The target is the LytR cell envelope-related transcriptional attenuator from Actinomycetospora.

Target sequence: MGPPMGPSIAPGAADAGPPAVTSAVTVRVYNNSTIIGLADRAADELRRRGWNVVEVGNYPYGVIPVSTVYFRVGTEEEHAARVLAEQFGVRAMPRFEGIRDASPGLILIATRDWGAGTG

Starting antibody Fv, with each chain numbered sequentially: VH: QVQLVQSGGEVKKPGASVKVSCKASGYNSDIYGLSWVRQAPGQGLEWMGWINADLGQTKYAQKVQGRVSMTIDTHTSTANMELRSLRSDDTAVYYCAKDNPGLKSLTDWNALAVWGQGTTVTVSS VL: DVVMTQSPLSLPVTLGQPASISCRSSQSFLDSDSDSLLSWFQQRPGQSPRRLIYKVSKRASGVPDRFSGSGSGTDFTLKISRVEAEDVGVYYCMQMNIMPVTFGGGTKVEIK

In silico complex, binder last:
Amino acid sequence: MGPPMGPSIAPGAADAGPPAVTSAVTVRVYNNSTIIGLADRAADELRRRGWNVVEVGNYPYGVIPVSTVYFRVGTEEEHAARVLAEQFGVRAMPRFEGIRDASPGLILIATRDWGAGTG
Amino acid sequence: QVQLVQSGGEVKKPGASVKVSCKASGYNSDIYGLSWVRQAPGQGLEWMGWINADLGQTKYAQKVQGRVSMTIDTHTSTANMELRSLRSDDTAVYYCAKDNPGLKSLTDWNALAVWGQGTTVTVSS
Amino acid sequence: DVVMTQSPLSLPVTLGQPASISCRSSQSFLDSDSDSLLSWFQQRPGQSPRRLIYKVSKRASGVPDRFSGSGSGTDFTLKISRVEAEDVGVYYCMQMNIMPVTFGGGTKVEIK
């Protein structure tokens, strides 16, 4: 925790440190498992870390081998995805072709390994 | 205005194989997800399997597991379904059906949005 | 596998009158992750199936507004508010919530 957010106008204060990367992007969370409520639980965990989860749903269109956060290459999402991936022990990957054109923001597809990698 | 055009009908003997092709053309002709569905004479629709081109994965209905192979050549936008060890109860019209992904949200994914014209496969001695 | 049961199997209707088709699943699609991935298809005589409705109630592009879908859990309904001659055919529901994909057995709509 940096110094208090007092009336500092000077950039670079530690507690005015980067708006958390969590506020720079939105996150959409999808369940790719048979575990009821997995995406809702994952979304709650993300929100407790400050991520802006704007949608929760299902992704039944294949088997993602491990929970993965997808990002648009060449955008601020790339850094955000790596931070999220490290926080939760998940994979970060560029969007694949079938989700390339979805709305901006991170796409987290959670599988049955959610929570196992974080430990 | 995507169109799926399938290969022509075929007559086969029991024990043979058949390969049905499905080519997407026109606007939005990329194939991300594609199902094969068949319909025996006078009967309903039976899902045979699905291929996800992005993940390189297939899922086959249990009834045809071990006898079916599905592929997509993304360069030519052509899907193929091969059914081996044909039996008389494989006589059916075989359809390909393409998914359209949602533009905003994955919850709007449009499964089996576009269908081919069908390919009649007749298995008789 | 999820069994999708349609009723009625045959539905004779009078032109201009409403029609209603039921689809019941053997497993509920209600869970905390929301959306039922339930679709309705129309197959006119001699034609390929055509998608009418997806996600329970969303009309596919080009589908007239006389078609509507509703339902939740295990019970889903397709309604045609005023049947027209071109609505003759077999109607199928399909679920994609739980693999493998399964279709209902079909409902044949005929004009009296």

All structures and effects on binding are computed predictions, not measurements.

## Round 1: heavy Pro101 to Arg

Heavy Pro101, a CDR-H3 residue that grazes target Gly98, becomes Arg. The variant ranks far lower than the starting design, which remains the parent, the best design so far. No reliable pose emerges, but a long, charged side chain may fit this loop poorly.

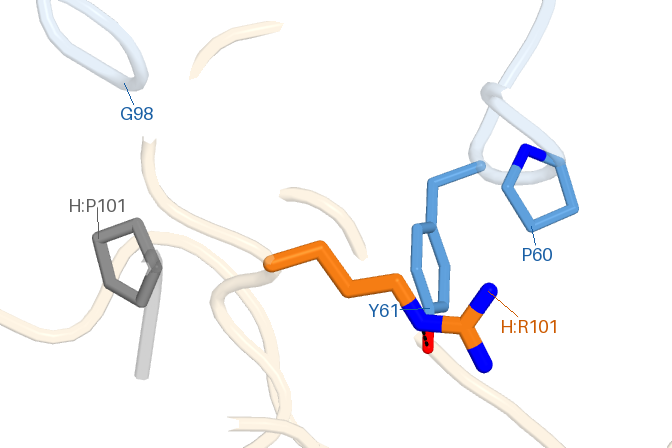
Heavy Pro101 to Arg near target Pro60, Tyr61 and Gly98, with the old side chain gray, the new one orange and target residues blue. The close-ups each come from a single predicted structure, whose polar contacts are dashed; the text follows the consensus of the predictions, so the two can differ.

## Round 2: heavy Pro101 to Leu

The same proline beside target Gly98 becomes Leu. This is predicted to impair binding, and the pose is again uncertain. Since charged and nonpolar replacements both lose ground, proline's restraint of the backbone may matter more than its slight contact.

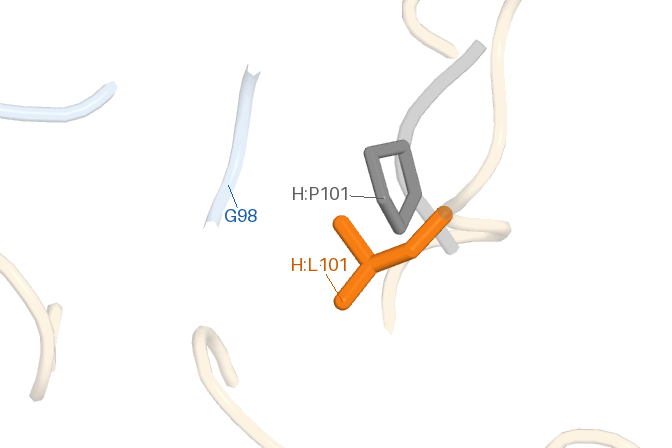
Heavy Pro101 to Leu beside target Gly98.

## Round 3: heavy Leu55 and Pro101, light Asp31

Heavy Leu55 to Ile alters a CDR-H2 residue resting against target Gly62 and Ile64. It comes with heavy Pro101 to Ala, beside target Gly98, and light Asp31 to Gly, where CDR-L1 skims target Ile36 and Asn58. The combination ranks lower. Without a dependable pose the cause is unclear, although the result fits a preference for proline.

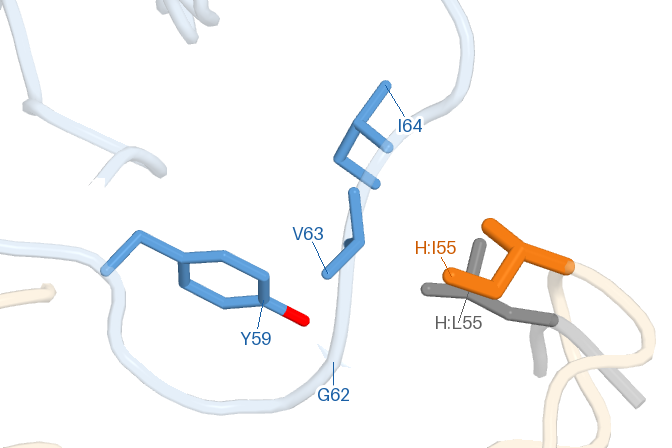
Heavy Leu55 to Ile among target Tyr59, Gly62, Val63 and Ile64.

## Round 4: heavy Asn110, light Asp35

Heavy Asn110 in CDR-H3, which lacks a stable target contact, becomes Gly, and light Asp35 in CDR-L1, which just reaches target Asn58, becomes Asn. The pair is predicted to improve binding and enters the parent.

The backbone of heavy Gly110 now hydrogen-bonds to target Tyr61. Light Asn35 lies against target Gly57, hydrogen-bonds to the backbone of target Val56, and bonds through its own backbone to target Asn58. An amide can donate a hydrogen bond where a carboxylate cannot, and glycine may let CDR-H3 settle closer, so either substitution could contribute.

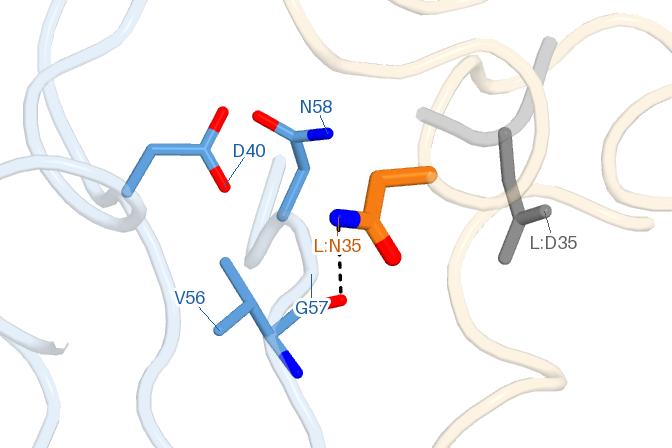
Light Asp35 to Asn with target Asp40, Val56, Gly57 and Asn58.

## Round 5: heavy Trp50, Asn52 and Leu106

The heavy chain receives Trp50 to Leu, Asn52 to Tyr and Leu106 to Phe. In CDR-H2, Trp50 covers target Tyr61 and Gly62, while Asn52 hydrogen-bonds to target Tyr59 and the Tyr61 backbone. In CDR-H3, Leu106 nestles among target Tyr30, Ala102 and Ile107. The variant ranks far lower and cannot be placed reliably. The new rings may crowd close-fitting sites while the loss of tryptophan removes packing.

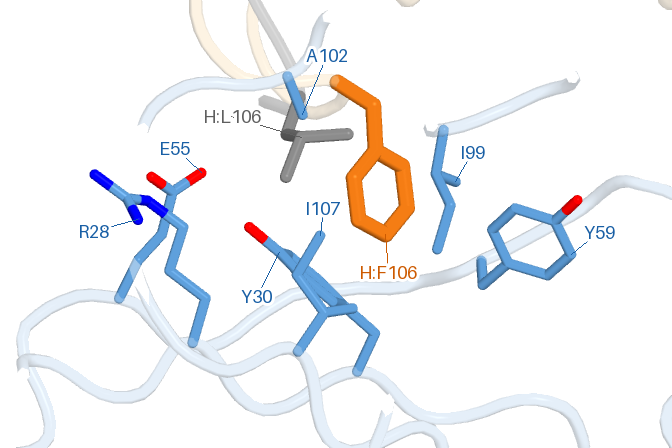
Heavy Leu106 to Phe among target residues including Tyr30, Ile99, Ala102 and Ile107.

## Round 6: heavy Trp50 and Asn52

Heavy Trp50 to Leu is now paired with heavy Asn52 to Met, both at positions touching target Tyr61. Binding is predicted to be severely impaired, even with heavy Leu106 intact. Both new residues still meet target Tyr61, but the asparagine's hydrogen bonds and the tryptophan's contact with target Gly62 disappear. Nonpolar contact alone seems insufficient for this target loop.

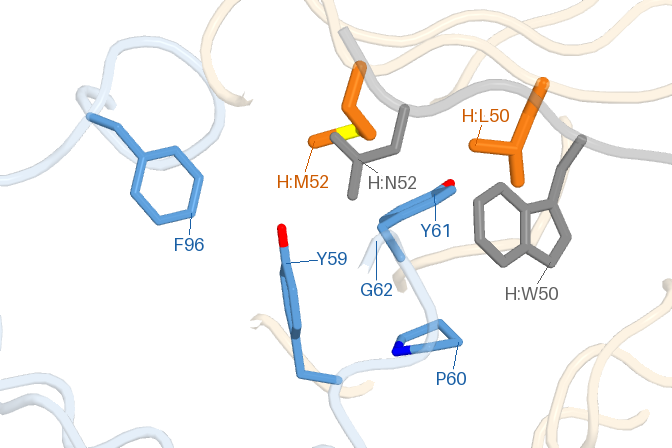
Heavy Asn52 to Met and Trp50 to Leu near target Tyr59, Tyr61 and Gly62.

## Round 7: heavy Tyr32, light Asn35

Heavy Tyr32, lying against target Glu97 and Gly98 from CDR-H1, becomes His, and light Asn35, engaging target Val56 to Asn58, reverts to Asp. This design ranks lower than the parent. Histidine keeps the tyrosine's contacts, whereas aspartate only brushes the target strand, and heavy Gly110 loses its hydrogen bond. The reversion is the likelier cause, though it is not isolated.

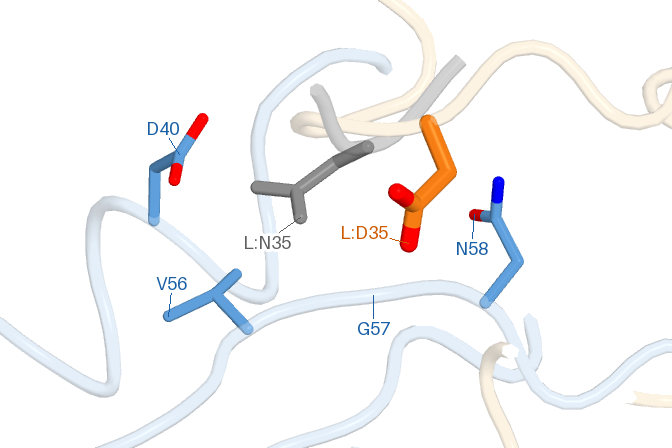
Light Asn35 to Asp with target Asp40, Val56, Gly57 and Asn58.

## Round 8: heavy Asn28 and Thr107

Heavy Asn28 in CDR-H1, with no lasting target contact, becomes Ser. So does heavy Thr107 in CDR-H3, which leans on target Glu55 and hydrogen-bonds to it through the binder's backbone. The result ranks higher and becomes the parent. Heavy Ser107 keeps the bond without the packing, and heavy Ser28 remains unengaged, so the contacts do not explain the gain.

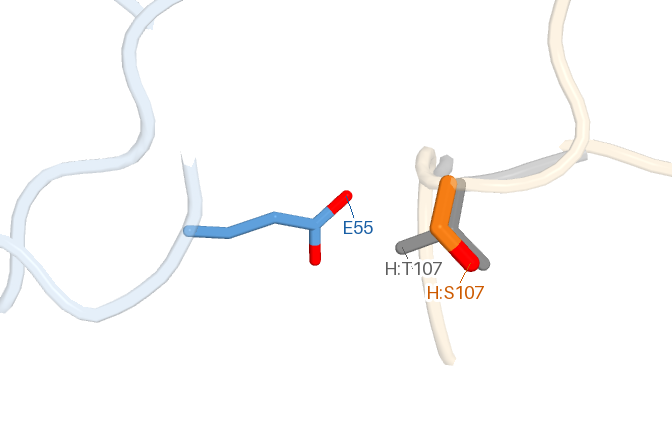
Heavy Thr107 to Ser beside target Glu55.

## Round 9: light Ser28

Light Ser28, a CDR-L1 residue without a persistent target contact, becomes Ile. This single substitution is predicted to impair binding greatly. No trustworthy pose is available to explain it, although a branched, nonpolar side chain might distort the loop.

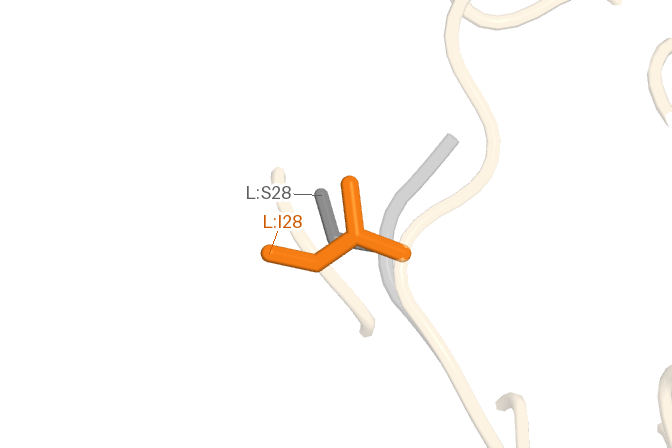
Light Ser28 to Ile, laid onto the parent's pose, with no target residue close enough to draw.

## Round 10: light Leu37 and Met96

Light Leu37 to Asn alters a CDR-L1 contact with target Asn58 and Pro60, and light Met96 to Leu alters a CDR-L3 contact with target Pro60 and Tyr61. The pair ranks lower. The asparagine scarcely reaches target Asn58, and the new leucine retains only target Pro60. This patch probably favors fuller nonpolar coverage.

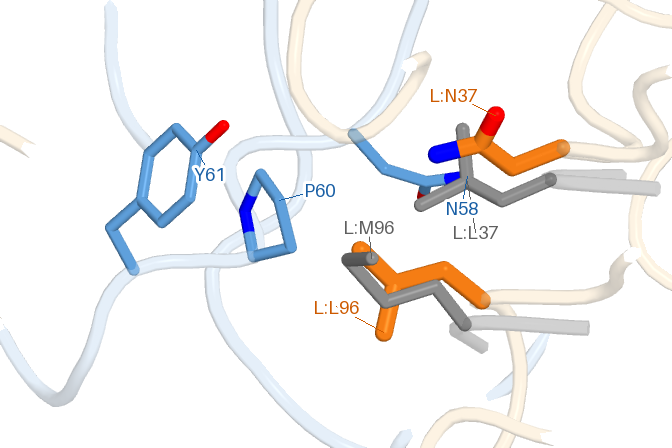
Light Met96 to Leu and Leu37 to Asn around target Asn58, Pro60 and Tyr61.

## Round 11: heavy Asp54 and Leu106

Heavy Asp54 in CDR-H2, which touches target Phe96 and hydrogen-bonds to the backbone of target Glu97 and Gly98, becomes Asn. Heavy Leu106, surrounded by target Tyr30, Ile99, Ala102 and Ile107, becomes Trp. Predicted binding is sharply impaired, with no well-defined pose. Tryptophan may overfill the pocket, but neither aromatic replacement of this leucine is tested alone.

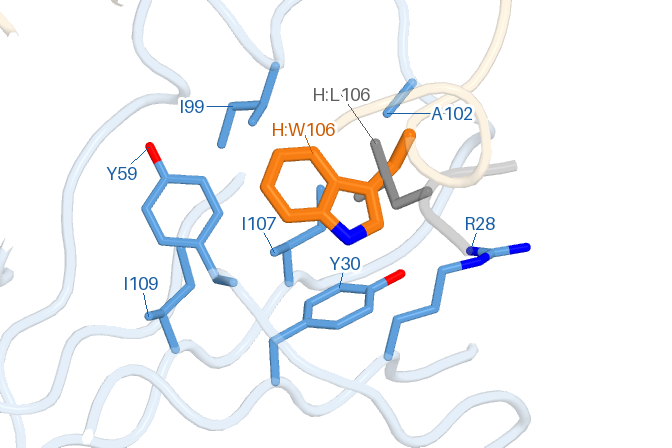
Heavy Leu106 to Trp among target residues including Tyr30, Ile99, Ala102 and Ile107.

## Round 12: heavy Asp54, light Lys55

Heavy Asp54 to Asn, facing the backbone of target Glu97 and Gly98, recurs with light Lys55 to His, where CDR-L2 grazes target Val56. This variant also ranks far lower and lacks a reliable pose. Suspicion falls on the shared substitution, since a carboxylate accepts bonds from backbone NH groups more readily than an amide does, but the histidine may contribute.

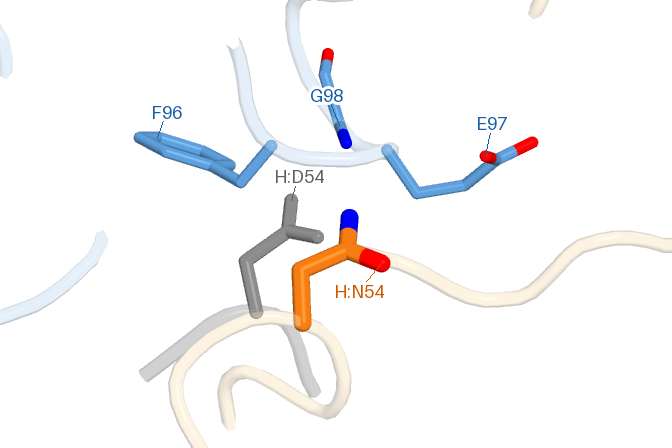
Heavy Asp54 to Asn beside target Phe96, Glu97 and Gly98.

## Round 13: light Leu30

Light Leu30 in CDR-L1, in marginal contact with target Ile36, becomes Gly. The substitution is predicted to improve binding and is carried forward. Glycine's contact is just as marginal, and light Asp31 stops resting on target Ile36. No new contact accounts for the gain, which might reflect greater backbone freedom.

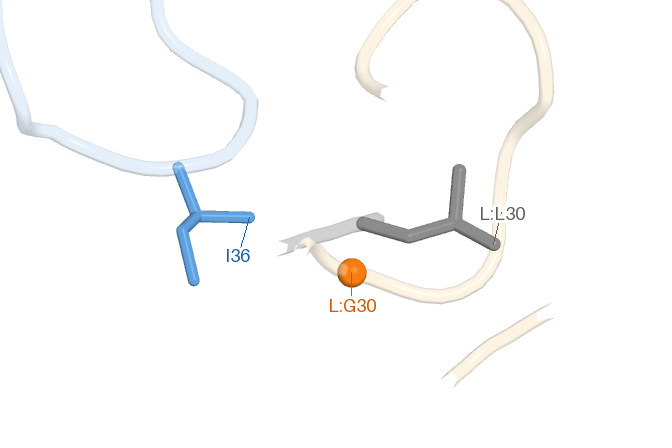
Light Leu30 to Gly near target Ile36.

## Round 14: heavy Ser105 and Trp109

In CDR-H3, heavy Ser105, hydrogen-bonded to target Glu55, becomes Tyr, and heavy Trp109, spanning target Tyr30, Tyr59 and Ile99, becomes Val. The design ranks lower. Tyrosine loses the bond and only skims target Ser103, while valine contacts target Tyr59, Pro60 and Tyr61. A new salt bridge between light Lys55 and target Glu55 apparently cannot offset the lost bond and the indole's reach.

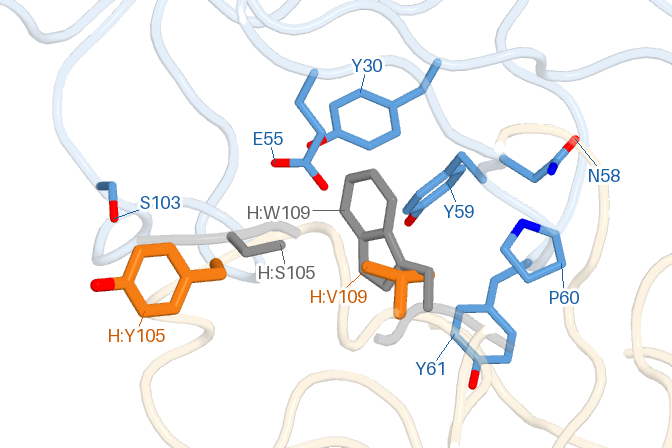
Heavy Trp109 to Val and Ser105 to Tyr with target residues including Tyr30, Glu55, Tyr59 and Ser103.

## Round 15: heavy Gln57, light Phe29 and Ser34

Heavy Gln57 in CDR-H2, hydrogen-bonded to the backbone of target Val63, becomes Ile. In CDR-L1, light Phe29, brushing target Ile36, becomes Ile, and light Ser34, hydrogen-bonded to target Asp40 and Asn58, becomes Gln. Together they are predicted to impair binding severely. Heavy Ile57 rests against target Gly62 and Ile64, but neither new light residue holds a contact. The added packing seems a poor exchange for the hydrogen bonds.

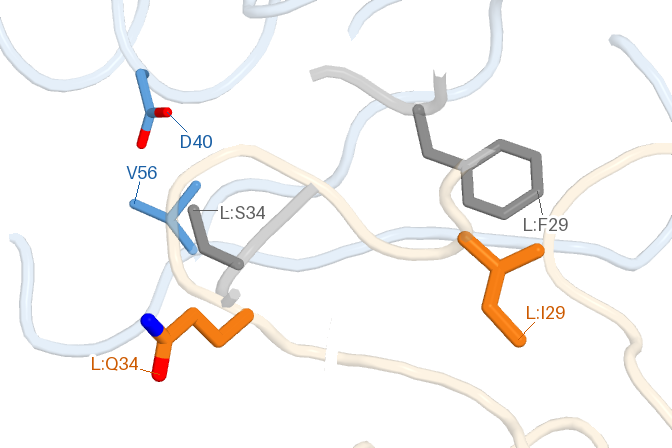
Light Ser34 to Gln and Phe29 to Ile with target Asp40 and Val56.

## Round 16: heavy Gly33, light Asp33 and Asn97

Heavy Gly33 to Ile in CDR-H1 and light Asp33 to Asn in CDR-L1 alter residues with no stable target contact in the parent. Light Asn97 to Leu alters a CDR-L3 residue just reaching target Asn58. The trio ranks higher and is kept. Heavy Ile33 now presses against target Tyr61, while neither light residue gains a contact. Filling space beside that ring is a plausible reason, as is removing negative charge, but the effects cannot be separated.

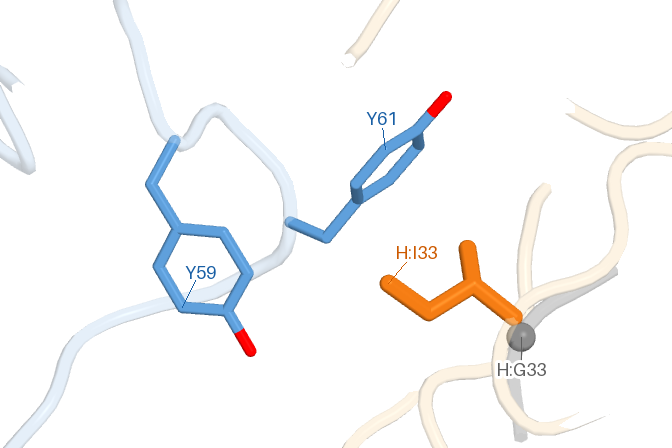
Heavy Gly33 to Ile beside target Tyr59 and Tyr61.

## The resulting design

The best design comes from round 16 and ranks far higher than the start. It carries heavy Ser28, Ile33, Ser107 and Gly110, with light Gly30, Asn33, Asn35 and Leu97.

Final sequences: VH: QVQLVQSGGEVKKPGASVKVSCKASGYSSDIYILSWVRQAPGQGLEWMGWINADLGQTKYAQKVQGRVSMTIDTHTSTANMELRSLRSDDTAVYYCAKDNPGLKSLSDWGALAVWGQGTTVTVSS VL: DVVMTQSPLSLPVTLGQPASISCRSSQSFGDSNSNSLLSWFQQRPGQSPRRLIYKVSKRASGVPDRFSGSGSGTDFTLKISRVEAEDVGVYYCMQMLIMPVTFGGGTKVEIK

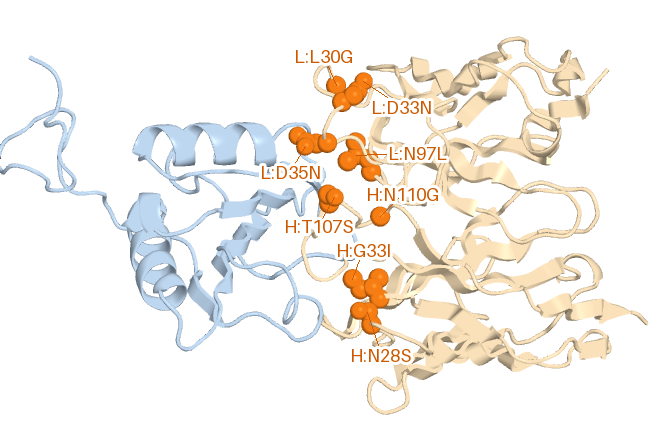
The final complex, with the target pale blue, the binder pale orange and side chains that differ from the start as orange spheres.

The predictions favor a binder that surrounds the target loop from Tyr59 to Gly62 with nonpolar side chains, supplied by heavy Ile33, Trp50, Leu55 and Trp109 and light Leu37 and Met96. The pocket lined by target Tyr30, Ile99, Ala102 and Ile107 appears to suit a medium aliphatic residue, heavy Leu106.

They also favor polar partners for the target's backbone: a carboxylate at heavy 54 and amides at heavy 52 and 57. Asn at light 35 suits the strand around target Asn58 and, in the final model, bonds to target Asp40. Small residues at heavy 105, 107 and 110 accommodate hydrogen bonds to target Glu55 and Tyr61.

Single substitutions argue for Gly at light 30, and against Ile at light 28 or replacing heavy Pro101. Combined substitutions suggest, less firmly, avoiding aromatic bulk at heavy 106, smaller residues in place of the interface tryptophans, and any trade of hydrogen bonds for nonpolar contact alone.